Our target is bacterial molybdenum cofactor guanylyltransferase.

Target sequence: MPQDLAILLLAAGASSRMRGGDKLLEDISGRPLLTHLIREARATTLPVWVTLPALDHPRAAAASDARRVVVPDAAEGMAASIRRGVAALPATTQGVLLLPADMPELTCDSFLALADRFDGPEGPILRATGTDADGEIRPGHPVLFPHRCFAALTALRGDTGARAVLQGERVQLVPLPAAQALTDLDTPEAWSAWRHRQSQT

Starting minibinder: MKKKKLEDLSPEELKELQDIIDKYYYGAPKSEIKNSARFILKLAHNGLIGLSPEDAAKIEKIIDYGDGYDDDNDKI

Folding the sequences together gives this model.
Amino acid sequence: MPQDLAILLLAAGASSRMRGGDKLLEDISGRPLLTHLIREARATTLPVWVTLPALDHPRAAAASDARRVVVPDAAEGMAASIRRGVAALPATTQGVLLLPADMPELTCDSFLALADRFDGPEGPILRATGTDADGEIRPGHPVLFPHRCFAALTALRGDTGARAVLQGERVQLVPLPAAQALTDLDTPEAWSAWRHRQSQT
Amino acid sequence: MKKKKLEDLSPEELKELQDIIDKYYYGAPKSEIKNSARFILKLAHNGLIGLSPEDAAKIEKIIDYGDGYDDDNDKI
């Protein structure tokens, strides 16, 4: 595996739509969601980084197997998390797999599907796609940004996400199975529906 | 009218679409050439992929991308 890619999980955001508790600390098969996703990411053998609101935050213990980046200005929005996370990567990093940390269906193979297509630090952006419940193909996560994008990622400000960096860019789409690239768990209702679907398999 | 726009493409039209898809969509299903091209065009119109004007014009000449498009999907 290339040692020049990193995985960056964005976990510095508030969990406000859960109306109590922390979505990233909810249990999946005996582990917090954040810990579960870190284990899948680490199975690739790529370096795994996680942005956090603070080192004394309860998420920090759940992220002990990843390289942790504190985002003191996380209240600004997603841009702060991306900016700080990318700025913390080693200078030799040639690309970053970027994703929110609330995606329970991603596996080691999900990350490798993009990593295996990486075409160097000047290559295209790679974006995962999935199929939604209506059968429509939709863009999702992870997104692999080659190093040429890092200046733009570290320049992000406000409540903008990485979408601004994709504007008009060379992008190759990489399909992942089913809704793996799309499923995120932001609300108690989403968690309940997801757990129900898991019990039927 | 919508049946006519969704029916079989000529061998030449299929090859033209497939050549474009190969540039932008790794592993696209071969059995869904029209849907893959439509998806690429929708993403380009939303600024989520850089599609050359030449490639966009070729897709638009061959297929109607607008079927099923919803402006609410632009609000992420």

Every structure and binding outcome here is a computed prediction, with no measurement behind it.

## Gly50His

We begin in a binder loop, where Gly50 forms a backbone hydrogen bond with the target's Glu169. With histidine here, predicted binding is essentially unchanged, so the start remains our working design. The bond survives, probably because it needs no particular side chain, and added contact with target Gly168 brings no evident benefit.

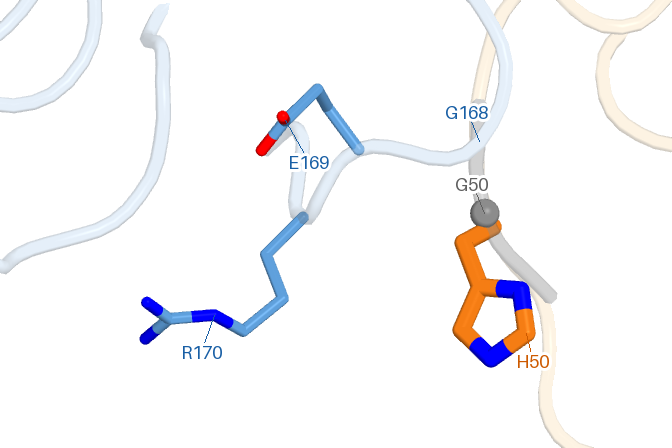
Gly50His beside target Gly168, Glu169 and Arg170, with the old residue gray, the new orange and the target's blue. These views use one predicted model apiece and draw its polar contacts as dashes; the text counts only contacts that most of the models share.

## Leu48Phe

Nearby, Leu48 rests against the target's Arg163. The predicted effect of phenylalanine is neutral, and leucine stays. The ring's placement is uncertain, so contacts cannot tell us why.

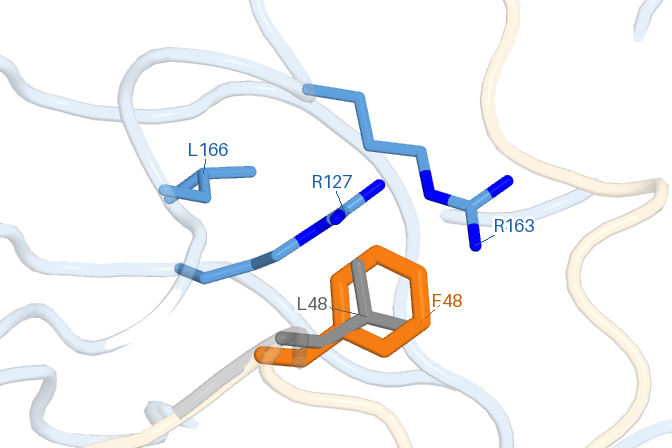
Leu48Phe with target Arg127, Arg163 and Leu166.

## Phe39Leu

In the binder's second helix, Phe39 touches target Thr129, Ile137, Arg138, Pro139 and Leu173. Leucine is predicted to strengthen binding greatly, and joins the working design.

Leu39 keeps only Ile137 and Leu173, and binder Leu43 loses Pro139. Elsewhere in the binder, though, Tyr25 reaches Thr129, Asp71 forms a salt bridge with target Arg163, and Asn73's backbone hydrogen-bonds to target Arg127. The smaller hydrophobic side chain may let the binder settle more favorably.

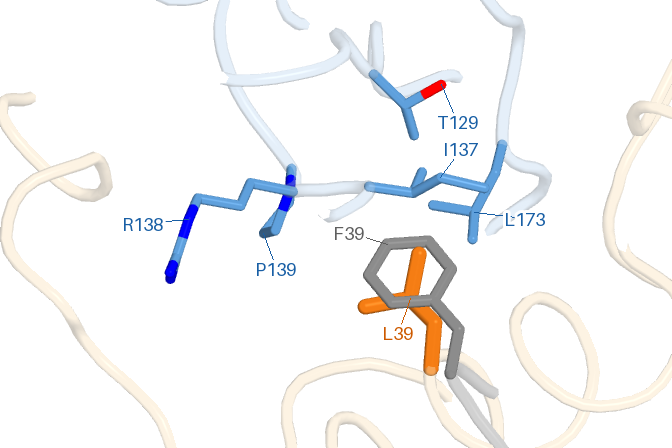
Phe39Leu among target Thr129, Ile137, Arg138, Pro139 and Leu173.

## Gly47Tyr

Loop residue Gly47 hydrogen-bonds to target Gly168, backbone to backbone. With tyrosine, predicted binding is weaker, so we keep glycine. That bond persists, but binder Lys23 loses its backbone hydrogen bond to target Gln172. Perhaps accommodating a bulky ring shifts the binder.

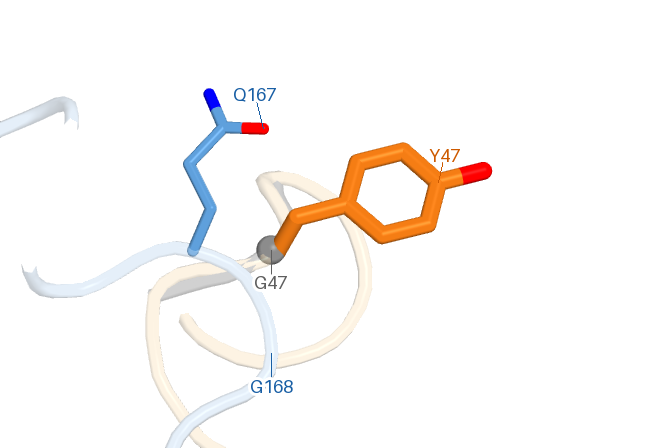
Gly47Tyr beside target Gln167 and Gly168.

## Asp71Ser

This variant puts serine in place of Asp71, the loop residue paired with target Arg163. The predicted effect is negative, and aspartate stays. Serine finds no lasting partner, and a new hydrogen bond from binder Tyr26 to target Arg117 apparently cannot replace the salt bridge.

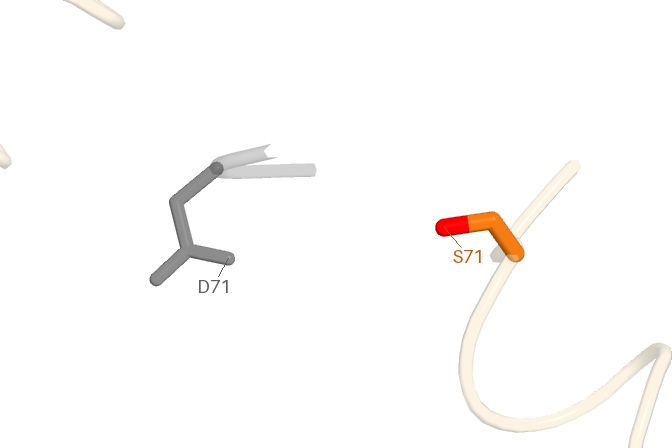
Asp71Ser, with the earlier binder overlaid on the new pose.

## Tyr69Asp

In the same loop, Tyr69 lies against target Pro139. Aspartate leaves predicted binding about level and is not adopted. It makes no stable target contact, suggesting that the ring's packing is dispensable here.

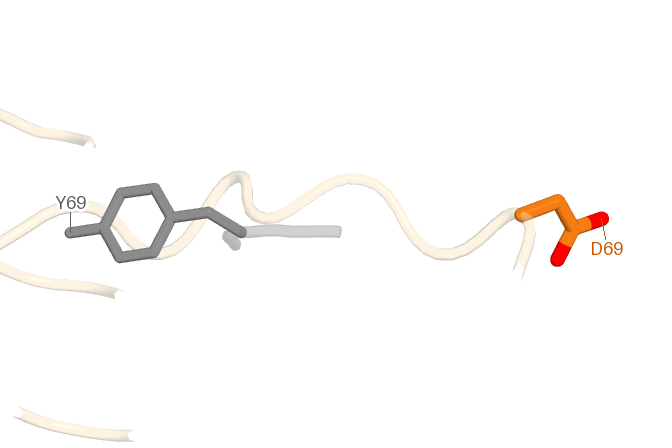
Tyr69Asp, with the earlier binder superimposed on the new pose.

## Leu48Pro

We return to Leu48, now touching target Arg163 and Leu166. Proline is predicted to weaken binding sharply, and we set it aside. Its position cannot be modelled reliably, but proline restricts the backbone and lacks an amide hydrogen, so it may distort a loop that binds through its backbone.

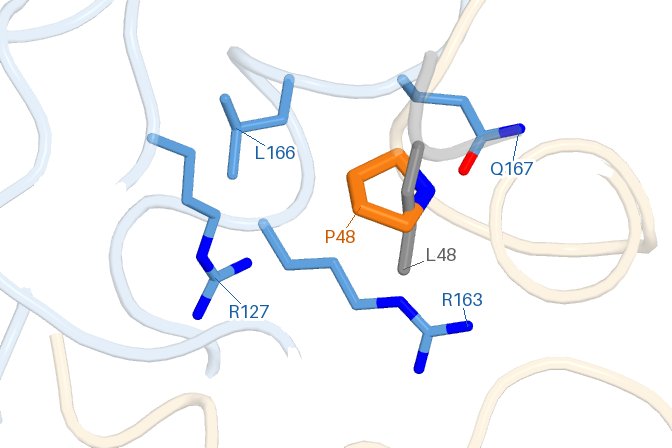
Leu48Pro with target Arg127, Arg163, Leu166 and Gln167.

## Gly50Asn and Asn73Trp

Both of these loop positions hydrogen-bond through their backbones, Gly50 to target Glu169 and Asn73 to target Arg127. Predicted binding is stronger with the pair of substitutions, and both enter the working design.

Asn50 keeps its bond, while Trp73 trades its own for packing against target Pro139. Binder Leu39 also reaches that proline as Tyr69 leaves it. Aromatic rings often sit well against proline, which could explain the gain, but we cannot credit either substitution separately.

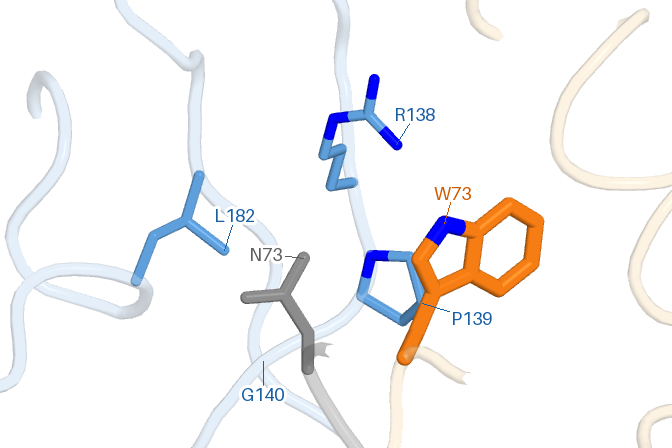
Asn73Trp beside target Arg138, Pro139, Gly140 and Leu182.

## Gly47Ser and Ile49Asn

Binder Gly47 bonds to target Gly168, while its loop neighbor Ile49 contacts target Val171. Together, these polar substitutions make little predicted difference, and neither is kept. Ser47 preserves the backbone bond, Asn49 only grazes target Glu169 and Val171, and binder Asn50 gains contact with target Arg170. Small losses and gains may cancel.

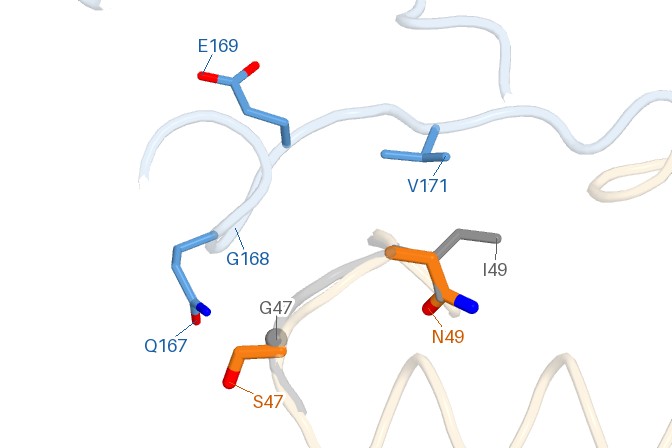
Gly47Ser and Ile49Asn along target Gln167, Gly168, Glu169 and Val171.

## Ile49Leu

Now Ile49, against target Val171, changes alone. Predicted binding holds steady, so isoleucine remains. Leucine touches both Val171 and target Leu173; meanwhile binder Ile76 gains target Val143, and binder Tyr25 loses target Val174. This position seems tolerant of shape.

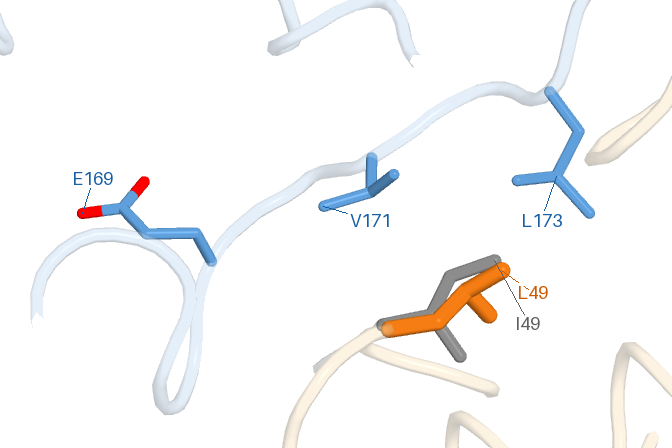
Ile49Leu near target Glu169, Val171 and Leu173.

## Lys75Trp

In the binder's tail, Lys75 contacts target Pro100 and forms salt bridges with Asp102, Asp184 and Asp186, although the target's positive Arg17 and Lys23 are close. Tryptophan has a negative predicted effect and is dropped.

The ring lies against target His141 and Arg163 instead, and the losses elsewhere include binder Asp74's bridge to target Arg127. The acidic cluster probably favors a positive charge, which ring packing does not replace.

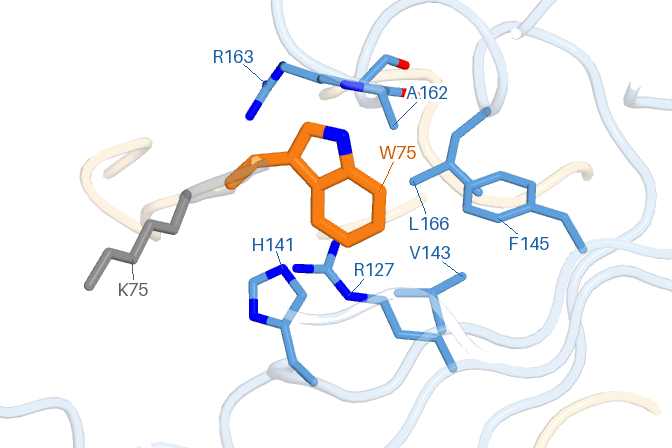
Lys75Trp with target residues including Arg127, His141 and Arg163.

## Leu43Lys and Asn46Glu

Back in the second helix, Leu43 meets target Leu173, while Asn46 just brushes target Arg163 and Gln167. With both positions charged, predicted binding is much weaker, and the working design stands. Neither new residue can be placed with confidence. Putting lysine against a hydrophobic surface is a plausible cost, though glutamate may contribute too.

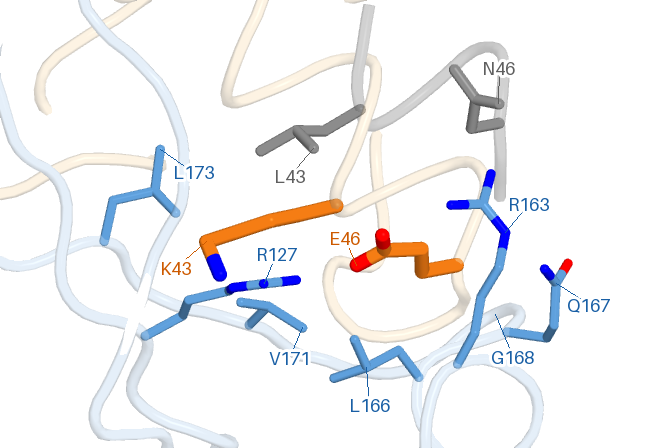
Leu43Lys and Asn46Glu overlaid on the earlier pose, near target residues including Arg163, Gln167 and Leu173.

## Ile76Gln

The binder's terminal Ile76 nestles among target Leu10, Met78, Leu98, Leu99, Pro100 and His141, with a backbone hydrogen bond to Ala162. Glutamine is predicted to weaken binding, so isoleucine stays. Gln76 merely skims target Arg163, and binder Lys75 loses its bridge to target Asp184. A polar amide likely suits this largely hydrophobic pocket poorly.

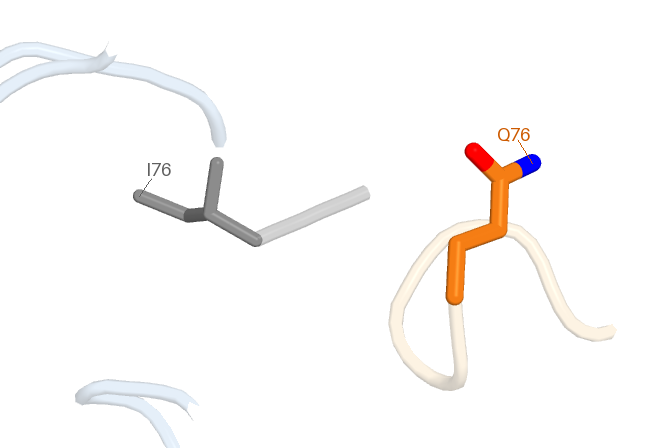
Ile76Gln, with the earlier binder laid over the new pose.

## Asn35Arg and Leu48Pro

Asn35, in the second helix, touches target Ile137, and loop residue Leu48 touches target Arg163 and Leu166. The predicted effect of this pair is strongly negative, and neither carries forward.

Arg35 hydrogen-bonds to the backbone of target Gly135, but Pro48 makes only glancing contacts, and binder Ile49 loses target Val171. Proline's earlier result on its own makes it the likelier cause; arginine's effect remains unknown.

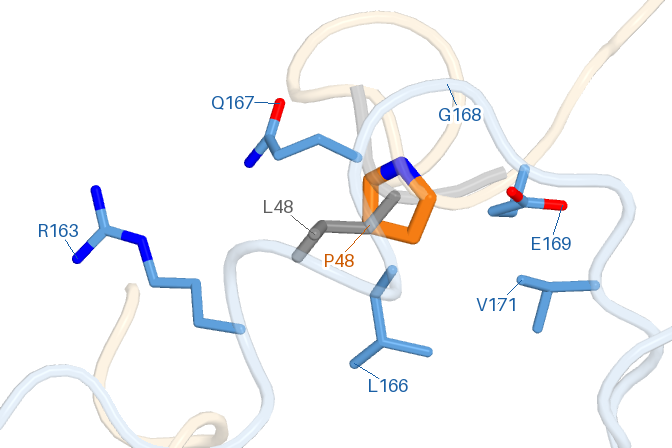
Leu48Pro beside target Arg163, Leu166, Gln167, Gly168, Glu169 and Val171.

## Gly47Thr

Here threonine replaces Gly47, the backbone partner of target Gly168. The predicted effect is positive, and this variant becomes the working design.

Thr47 retains that bond and adds a hydrogen bond to target Gln167. Binder Leu43 and Tyr69 regain target Pro139, and Trp73's backbone bonds to target Arg127. A compact, branched polar residue may steady the loop without tyrosine's bulk. Serine showed no such gain, although we saw it only alongside Ile49Asn.

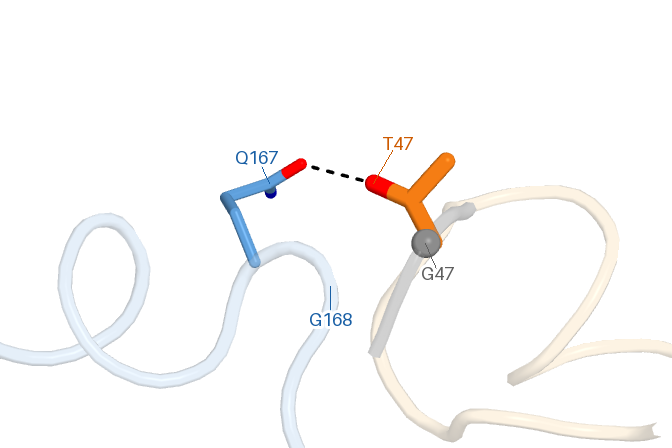
Gly47Thr beside target Gln167 and Gly168.

## Asp74Ser

In the tail, Asp74 forms salt bridges with target Arg127 and Arg163. Serine makes predicted binding far weaker, and we keep aspartate. Ser74 has no persistent target contact, and binder Tyr69, Asp71 and Trp73 lose their links to Pro139, Arg163 and Arg127, respectively. The negative charge appears to organize this whole stretch.

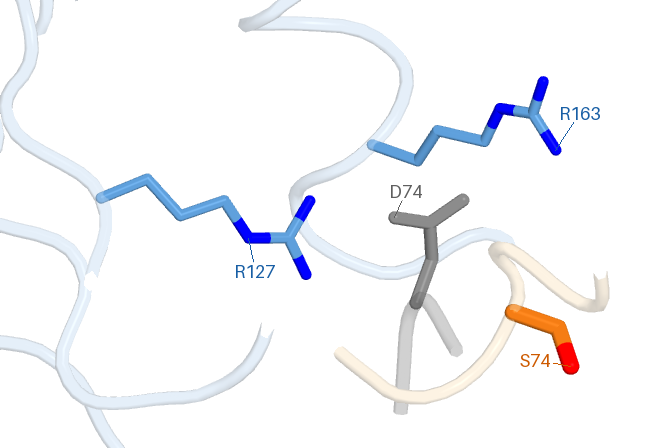
Asp74Ser with target Arg127 and Arg163.

## What the predictions favor

The best design overall carries Phe39Leu, Gly47Thr, Gly50Asn and Asn73Trp. Its interface is confidently modelled, and its predicted binding is much stronger than the start's.

Final sequence: MKKKKLEDLSPEELKELQDIIDKYYYGAPKSEIKNSARLILKLAHNTLINLSPEDAAKIEKIIDYGDGYDDDWDKI

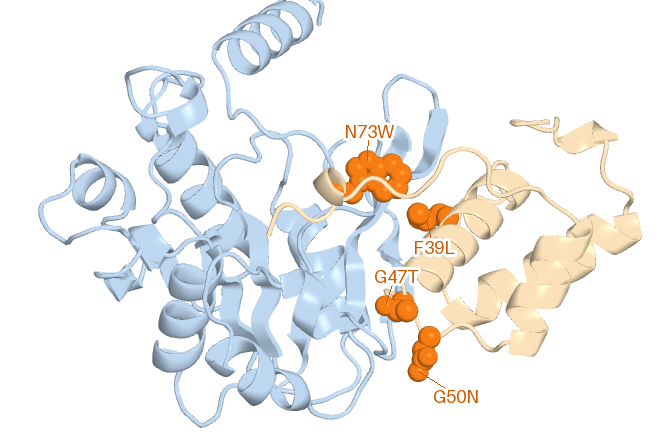
The final complex, with the target pale blue, the binder pale orange and side chains that differ from the start as orange spheres.

So what does this target want? The predictions favor hydrophobic binder residues facing its Ile137, Pro139 and Leu173: leucine over phenylalanine at 39, and probably leucine at 43 and tryptophan at 73, though those two were changed only in pairs. Binder Tyr24 and Tyr26, never varied, add backbone bonds to Leu173.

In the binder's tail, they favor aspartate at 71 and especially 74 for the target's arginines, lysine at 75 for its acidic cluster, and isoleucine at 76 for its hydrophobic pocket. The central loop does best with threonine at 47 and its backbone bonds intact, while 49 and 50 seem more forgiving.

They warn against proline at 48, a bulky ring at 47, charging 43 and 46 together, a polar residue at 76, and giving up the tail's salt bridges.